Scientist: The target is a jacalin-type lectin domain-containing protein from Phytophthora. Its site lies mostly on strands, with a few loop residues, and faces a helical minibinder of 67 residues.

The target sequence is: MKFFFQALALSATMTHGVAALDDGVLLSEAFGGPHGTKYSDVDLVVPGQTVQSIMIRSGERVNGVGLDITDTSGMPTILYHGGRGGTLKTLELGPDERITGVEAHWGEKGDHTRIKFIKFVTNNNKTVSGGRPTKNIGKDSAPKGYQLGGFYGTCGKELDSVGLVWARIKADGDDDDDDDDDDDDDDDEDYTSDASVSDSDSSSGQAASTY

The starting binder is: MKKIIIGLLLKQKKALKAGNEKLGKAIMKFALKFIKAARKNGYLTEKEYQEYKHKFIIAFIVLSPDN

A model of the two together, with the target as the first chain:
Amino acid sequence: MKFFFQALALSATMTHGVAALDDGVLLSEAFGGPHGTKYSDVDLVVPGQTVQSIMIRSGERVNGVGLDITDTSGMPTILYHGGRGGTLKTLELGPDERITGVEAHWGEKGDHTRIKFIKFVTNNNKTVSGGRPTKNIGKDSAPKGYQLGGFYGTCGKELDSVGLVWARIKADGDDDDDDDDDDDDDDDEDYTSDASVSDSDSSSGQAASTY
Amino acid sequence: MKKIIIGLLLKQKKALKAGNEKLGKAIMKFALKFIKAARKNGYLTEKEYQEYKHKFIIAFIVLSPDN
């Protein structure tokens, strides 16, 4: 999965804040400031993943955010961005529970804009949040049939900016609930070649993991 | 090899989420030694080794109860 378009997606529409990158992967606009080191989960997000939990490390501000994900082969992956400071909060997701809403607040510290508060909302109306609210508020919601699958932005010891990577919930391009949606036709910009990162290239006799 | 790695990652995660940092660290140390030996003996590519190593380390850093 190639990753060439994060910066271009930052100017997407305000209502959905998305741009089609690969089949089943959409980006929000980024919130916060431009400082820090770039990070992106776009190449790691696969439609049909199971999100086990969402994590926030925070104190007076947000140190980092992460997802605990299981791919379709059962391989666990932690997607985490930011530093190790602050206190860890974790929301464990139940069956069929997805993160569908995100609210991020930013503020200034010296010459740097940083994420000060973040809140996640699930389709079961559960929430988890960390940090200290400010008046600079950005919100984004998952498109229909999508869930939070990862993040992009910039960070250091603290989270400087955060954008959302929305991933289609179903791996096998299923049908919508209703067939009369004239939504933006963005799923044609699909996979350039690569399969999922955890595809089963199982051939016995190689340096294969056997037990 | 992949099934063994999955099993070790799940055990590490369970220990760390339960607040058992000692067990989580012990599992990580074992797993890191295991994959290093697997790489040296040709059971893993260098890419696989680095990816698995990263998974164990990041899980410990992120899920550990201390800051």

Colleague: The binder meets that site mainly through its first and third helices. However plausible, the structures and binding effects here are all computed, not measured.

Scientist: What does Tyr52Arg do in the binder's third helix?

Colleague: It is computed to be strongly unfavorable against the start. Tyr52 rests on target Met75, and with arginine no reliable pose emerges. A charged side chain is presumably a poor substitute for an aromatic ring against methionine.

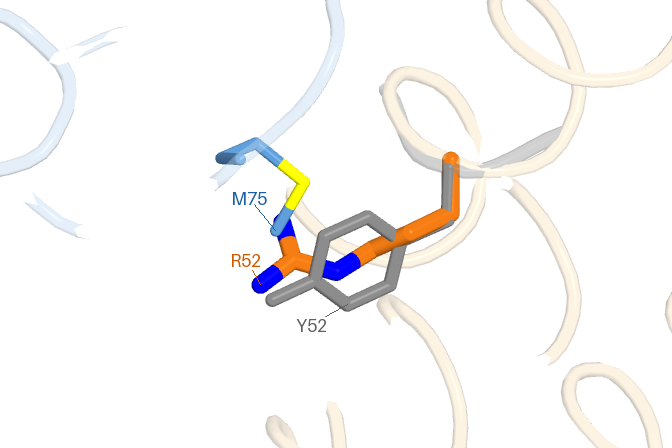
Tyr52Arg overlaid on the earlier pose beside target Met75, with the old side chain gray, the new one orange and the target blue. These views use one predicted model apiece and draw its polar contacts as dashes; the text goes by what most predictions agree on, which may be fewer bonds.

Scientist: And Ile58Val, further along that helix?

Colleague: By the model, binding is about as likely as before. The pose shifts, but the shorter valine still reaches target Ile78, as isoleucine does. The start remains the running best.

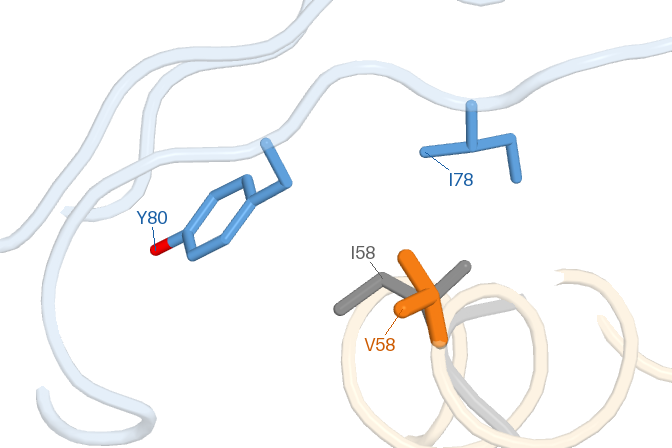
Ile58Val with target Ile78 and Tyr80.

Scientist: What about its neighbor, with Ala59Tyr?

Colleague: That is computed to be neutral, so it is left out. Alanine only grazes target Ile78, whereas tyrosine lies against Asp68, Pro76, Thr77 and Ile78, hydrogen bonding to Asp68 and the Thr77 backbone. However, the binder moves and its Val62 loses target Met55, which may offset the gain.

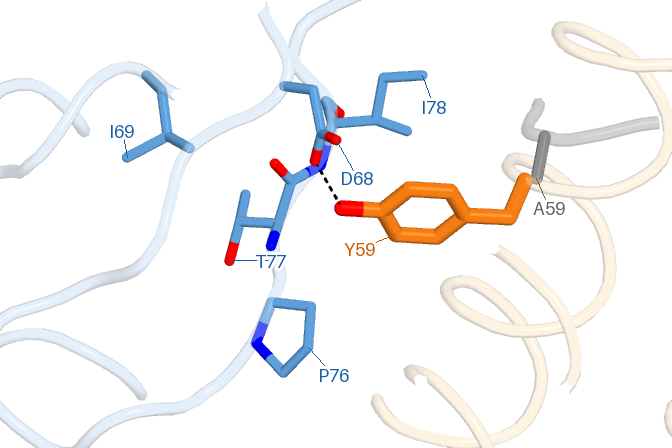
Ala59Tyr with target Asp68, Pro76, Thr77 and Ile78.

Scientist: How does Lys2His fare in the first helix?

Colleague: This design is less likely to bind, by the model. Lys2 hydrogen bonds to target Ser73 and leans on Met75, while histidine holds no stable contact, perhaps for lack of reach. As the pose changes, binder Ile6 also loses target Gly74, and binder Val62 loses Met55.

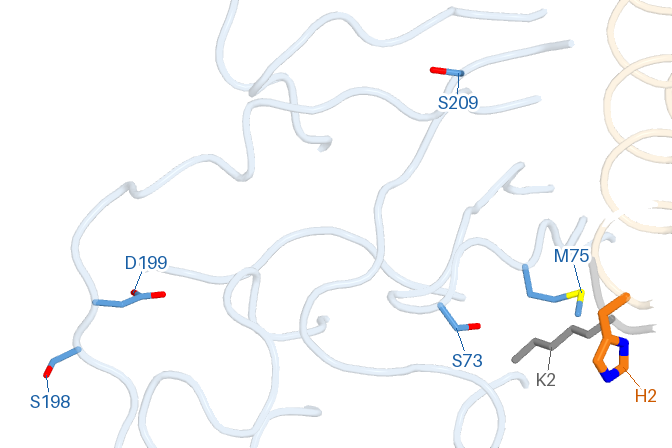
Lys2His with target residues including Ser73 and Met75.

Scientist: And Ile6Asn, one turn along?

Colleague: The model makes binding far less likely. Ile6 covers target Gly74, Met75 and Pro76, and the asparagine design cannot be placed with confidence. This largely nonpolar stretch probably offers an amide little in return for shedding its water.

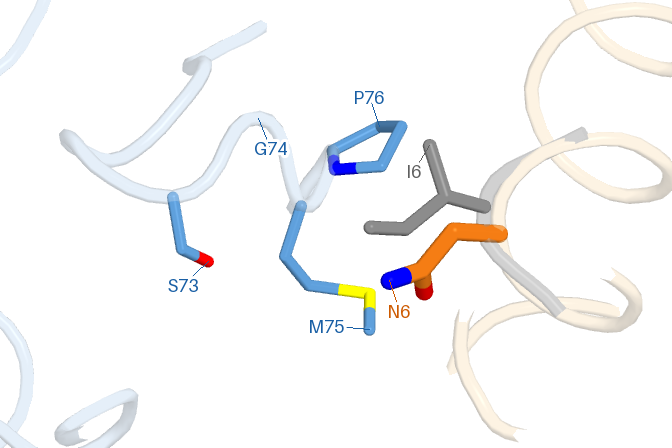
Ile6Asn overlaid on the earlier pose, with target Ser73, Gly74, Met75 and Pro76.

Scientist: What happens with Lys13Asn?

Colleague: Its computed effect is about neutral, and the start stays the running best. Lys13 forms a salt bridge with target Asp68, while asparagine just brushes Pro76 in a shifted pose. That bridge therefore seems dispensable.

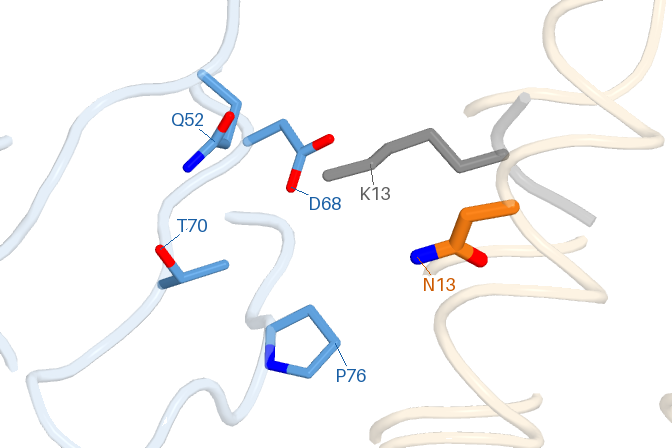
Lys13Asn with target Gln52, Asp68, Thr70 and Pro76.

Scientist: How about Leu9Asn?

Colleague: That edit is computed to be very unfavorable. Leu9 sits against target Pro76, and asparagine leaves no trustworthy pose. As at binder position 6, the likely cause is lost hydrophobic cover for the proline ring.

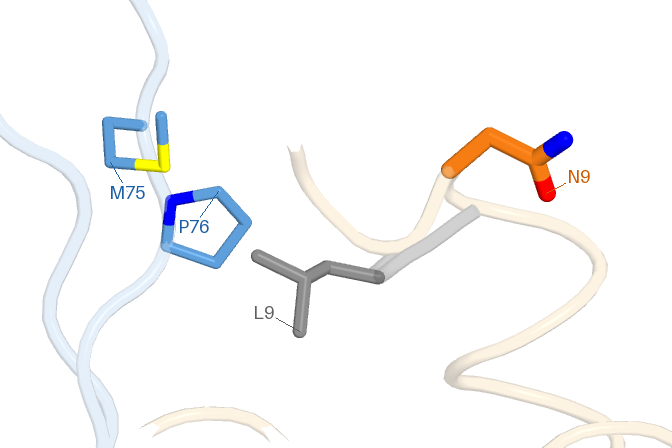
Leu9Asn overlaid on the earlier pose, with target Met75 and Pro76.

Scientist: Back in the third helix, what does Tyr52Ile give?

Colleague: A design less likely to bind, by the model, though the drop is smaller than with arginine. Isoleucine does not keep tyrosine's contact with target Met75. The binder shifts, losing hydrogen bonds from its Lys2 to target Ser73 and its Lys55 to the Pro76 backbone, along with the contact of its Val62 with Met55. Hydrophobicity alone seems insufficient, so the ring's size or shape may matter.

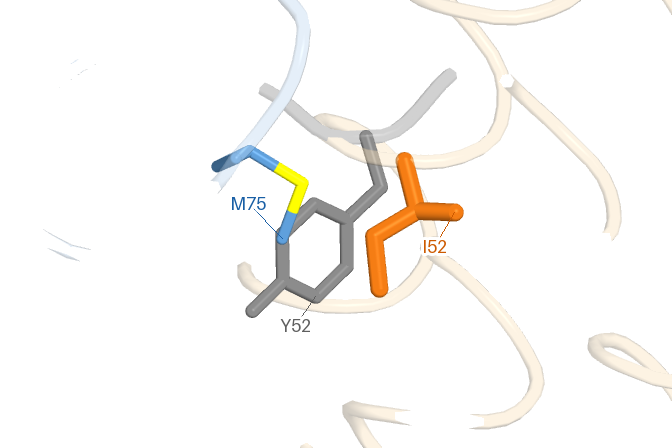
Tyr52Ile with target Met75.

Scientist: And Lys17Arg, in the first helix?

Colleague: Predicted binding hardly changes, so lysine stays. It hydrogen bonds to target Ser53 and forms salt bridges with Asp68 and Glu92, of which arginine keeps only the Glu92 bridge. The altered pose brings binder Ile5 onto target Met75, possibly compensating.

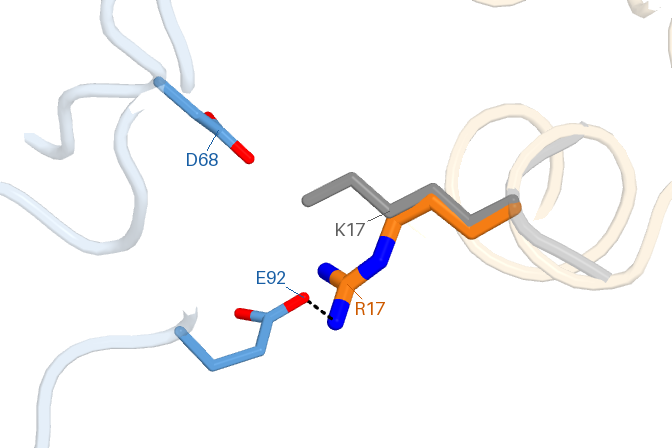
Lys17Arg with target Asp68 and Glu92, the old binder overlaid on the new pose.

Scientist: What does Ile58Met do?

Colleague: It is computed to be favorable, and this design becomes the running best. Methionine keeps the contact with target Ile78 and also reaches Asp199. The binder resettles, its Ile5 meeting target Met75 and its Ile61 backbone hydrogen bonding to Arg84. Since valine here is neutral, a longer, flexible chain may be what permits the better fit.

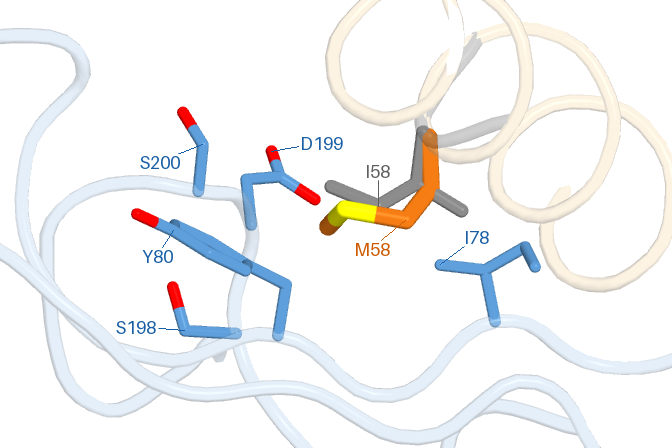
Ile58Met with target Ile78, Tyr80 and Asp199, the old binder overlaid on the new pose.

Scientist: With Met58 carried forward, what about Val62Glu?

Colleague: Binding becomes much less likely, by the model. Val62 nestles against target Met55, Ile78 and Tyr80, and glutamate yields no dependable pose. Burying a charge in that hydrophobic patch is probably too costly.

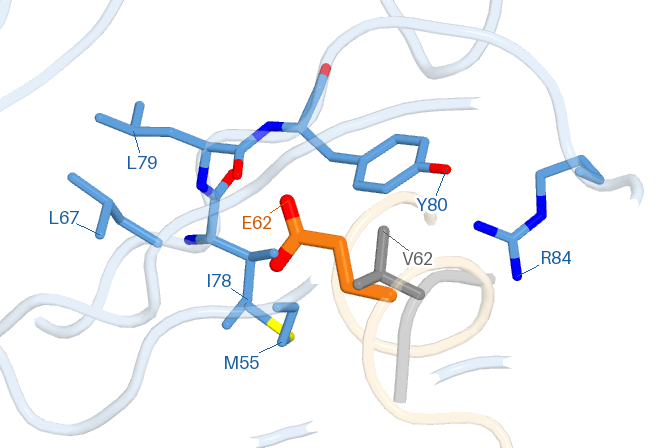
Val62Glu overlaid on the earlier pose, with target Met55, Ile78, Tyr80 and Arg84.

Scientist: And Ile61Glu, next door?

Colleague: This one is more likely to bind, by the model, making Ile58Met/Ile61Glu the running best. Ile61 touches target Arg84 and hydrogen bonds to it through the backbone. Glutamate instead forms a salt bridge with it as the pose adjusts. The acid plausibly suits this position because it has a positive partner.

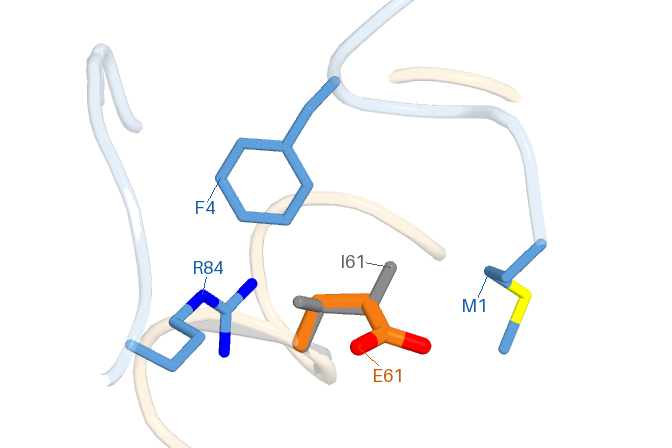
Ile61Glu with target Met1, Phe4 and Arg84, the old binder overlaid on the new pose.

Scientist: How does Ile57Leu compare with that design?

Colleague: It is computed to be neutral and is not kept. Ile57 touches target Phe3, while leucine finds no lasting partner, and binder Glu61 gains packing against target Arg84. The Phe3 contact appears to matter little.

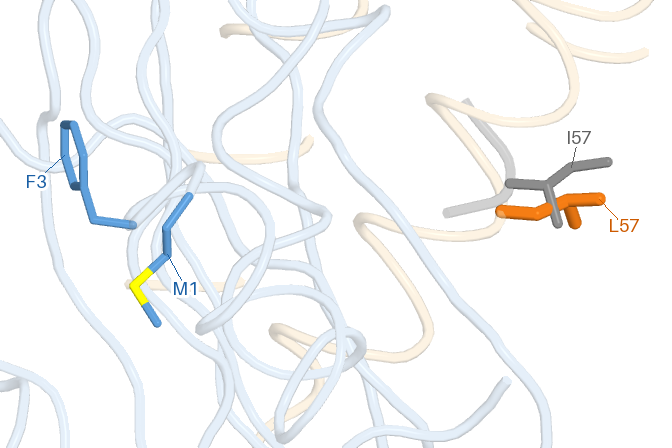
Ile57Leu with target Met1 and Phe3.

Scientist: What about Ser64Arg, in the loop after the third helix?

Colleague: The edit is computed to be favorable and joins the running best. Just before it, Ser64 has no stable target contact. Arginine lies against target Arg84 in a shifted pose, bringing like charges close. Arginines can stack, and binder Glu61 might ease the repulsion, but the contacts do not clearly explain the gain.

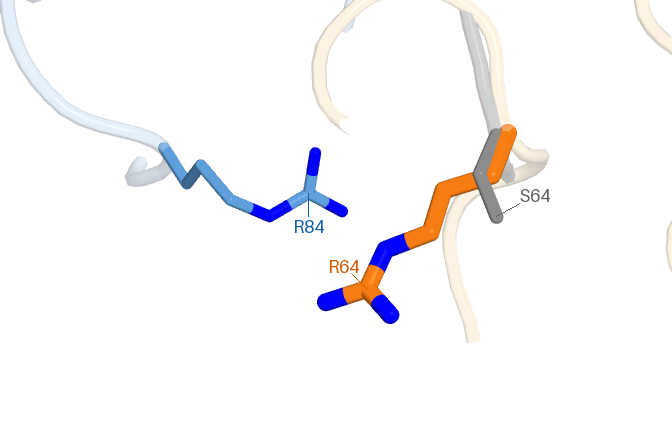
Ser64Arg with target Arg84, the old binder overlaid on the new pose.

Scientist: And Leu23Glu, in the second helix?

Colleague: The model finds binding about equally likely, so leucine stays. Although the pose moves, neither side chain steadily touches the target, which may be why a charge is tolerated.

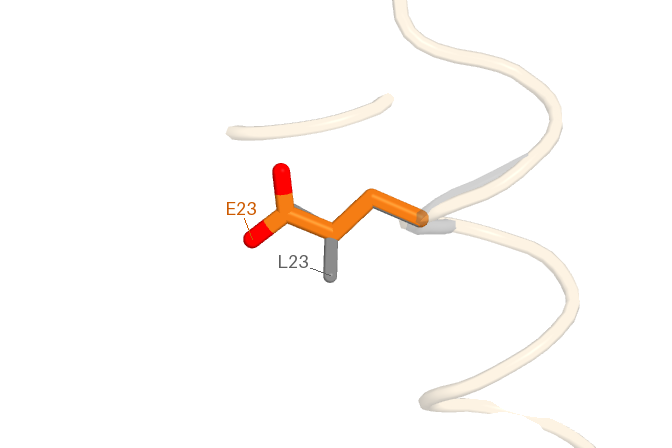
Leu23Glu, the old binder overlaid on the new pose, with no target residue near enough to draw.

Scientist: Which design is best overall?

Colleague: Ile58Met/Ile61Glu/Ser64Arg, which is far more likely to bind than the start, by the model, and has a confidently predicted interface. In it, binder Met58 keeps target Ile78 but not Asp199, and Glu61 holds target Arg84 by a backbone hydrogen bond rather than the salt bridge. Binder Leu63 also touches Ile78, while binder Asp66 pairs with target Arg57 and hydrogen bonds to the Leu88 backbone.

Its sequence is: MKKIIIGLLLKQKKALKAGNEKLGKAIMKFALKFIKAARKNGYLTEKEYQEYKHKFIMAFEVLRPDN

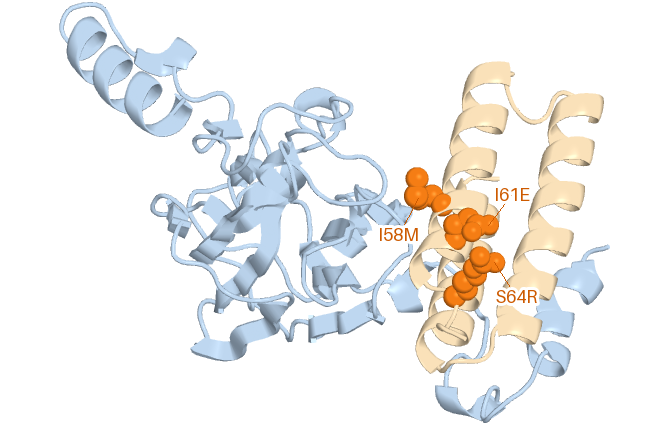
The whole final complex, with the target pale blue, the binder pale orange and side chains that differ from the start as orange spheres.

Scientist: So what does this target want from a binder?

Colleague: The predictions favor nonpolar cover for two patches. Target Gly74, Met75 and Pro76 take binder Ile6, Leu9 and the aromatic Tyr52, with Lys2 reaching Ser73 alongside. Target Met55, Ile78 and Tyr80 take binder Val62, with methionine at 58 preferred over isoleucine against Ile78. Near target Arg84, they favor glutamate at binder position 61 and, with that present, arginine at 64.

The tested edits at binder positions 13, 17, 23, 57 and 59 make little predicted difference, so extra contacts alone promise no gain. What the predictions say to avoid is polar or charged side chains at 6, 9 and 62, giving up the ring at 52, and histidine at 2.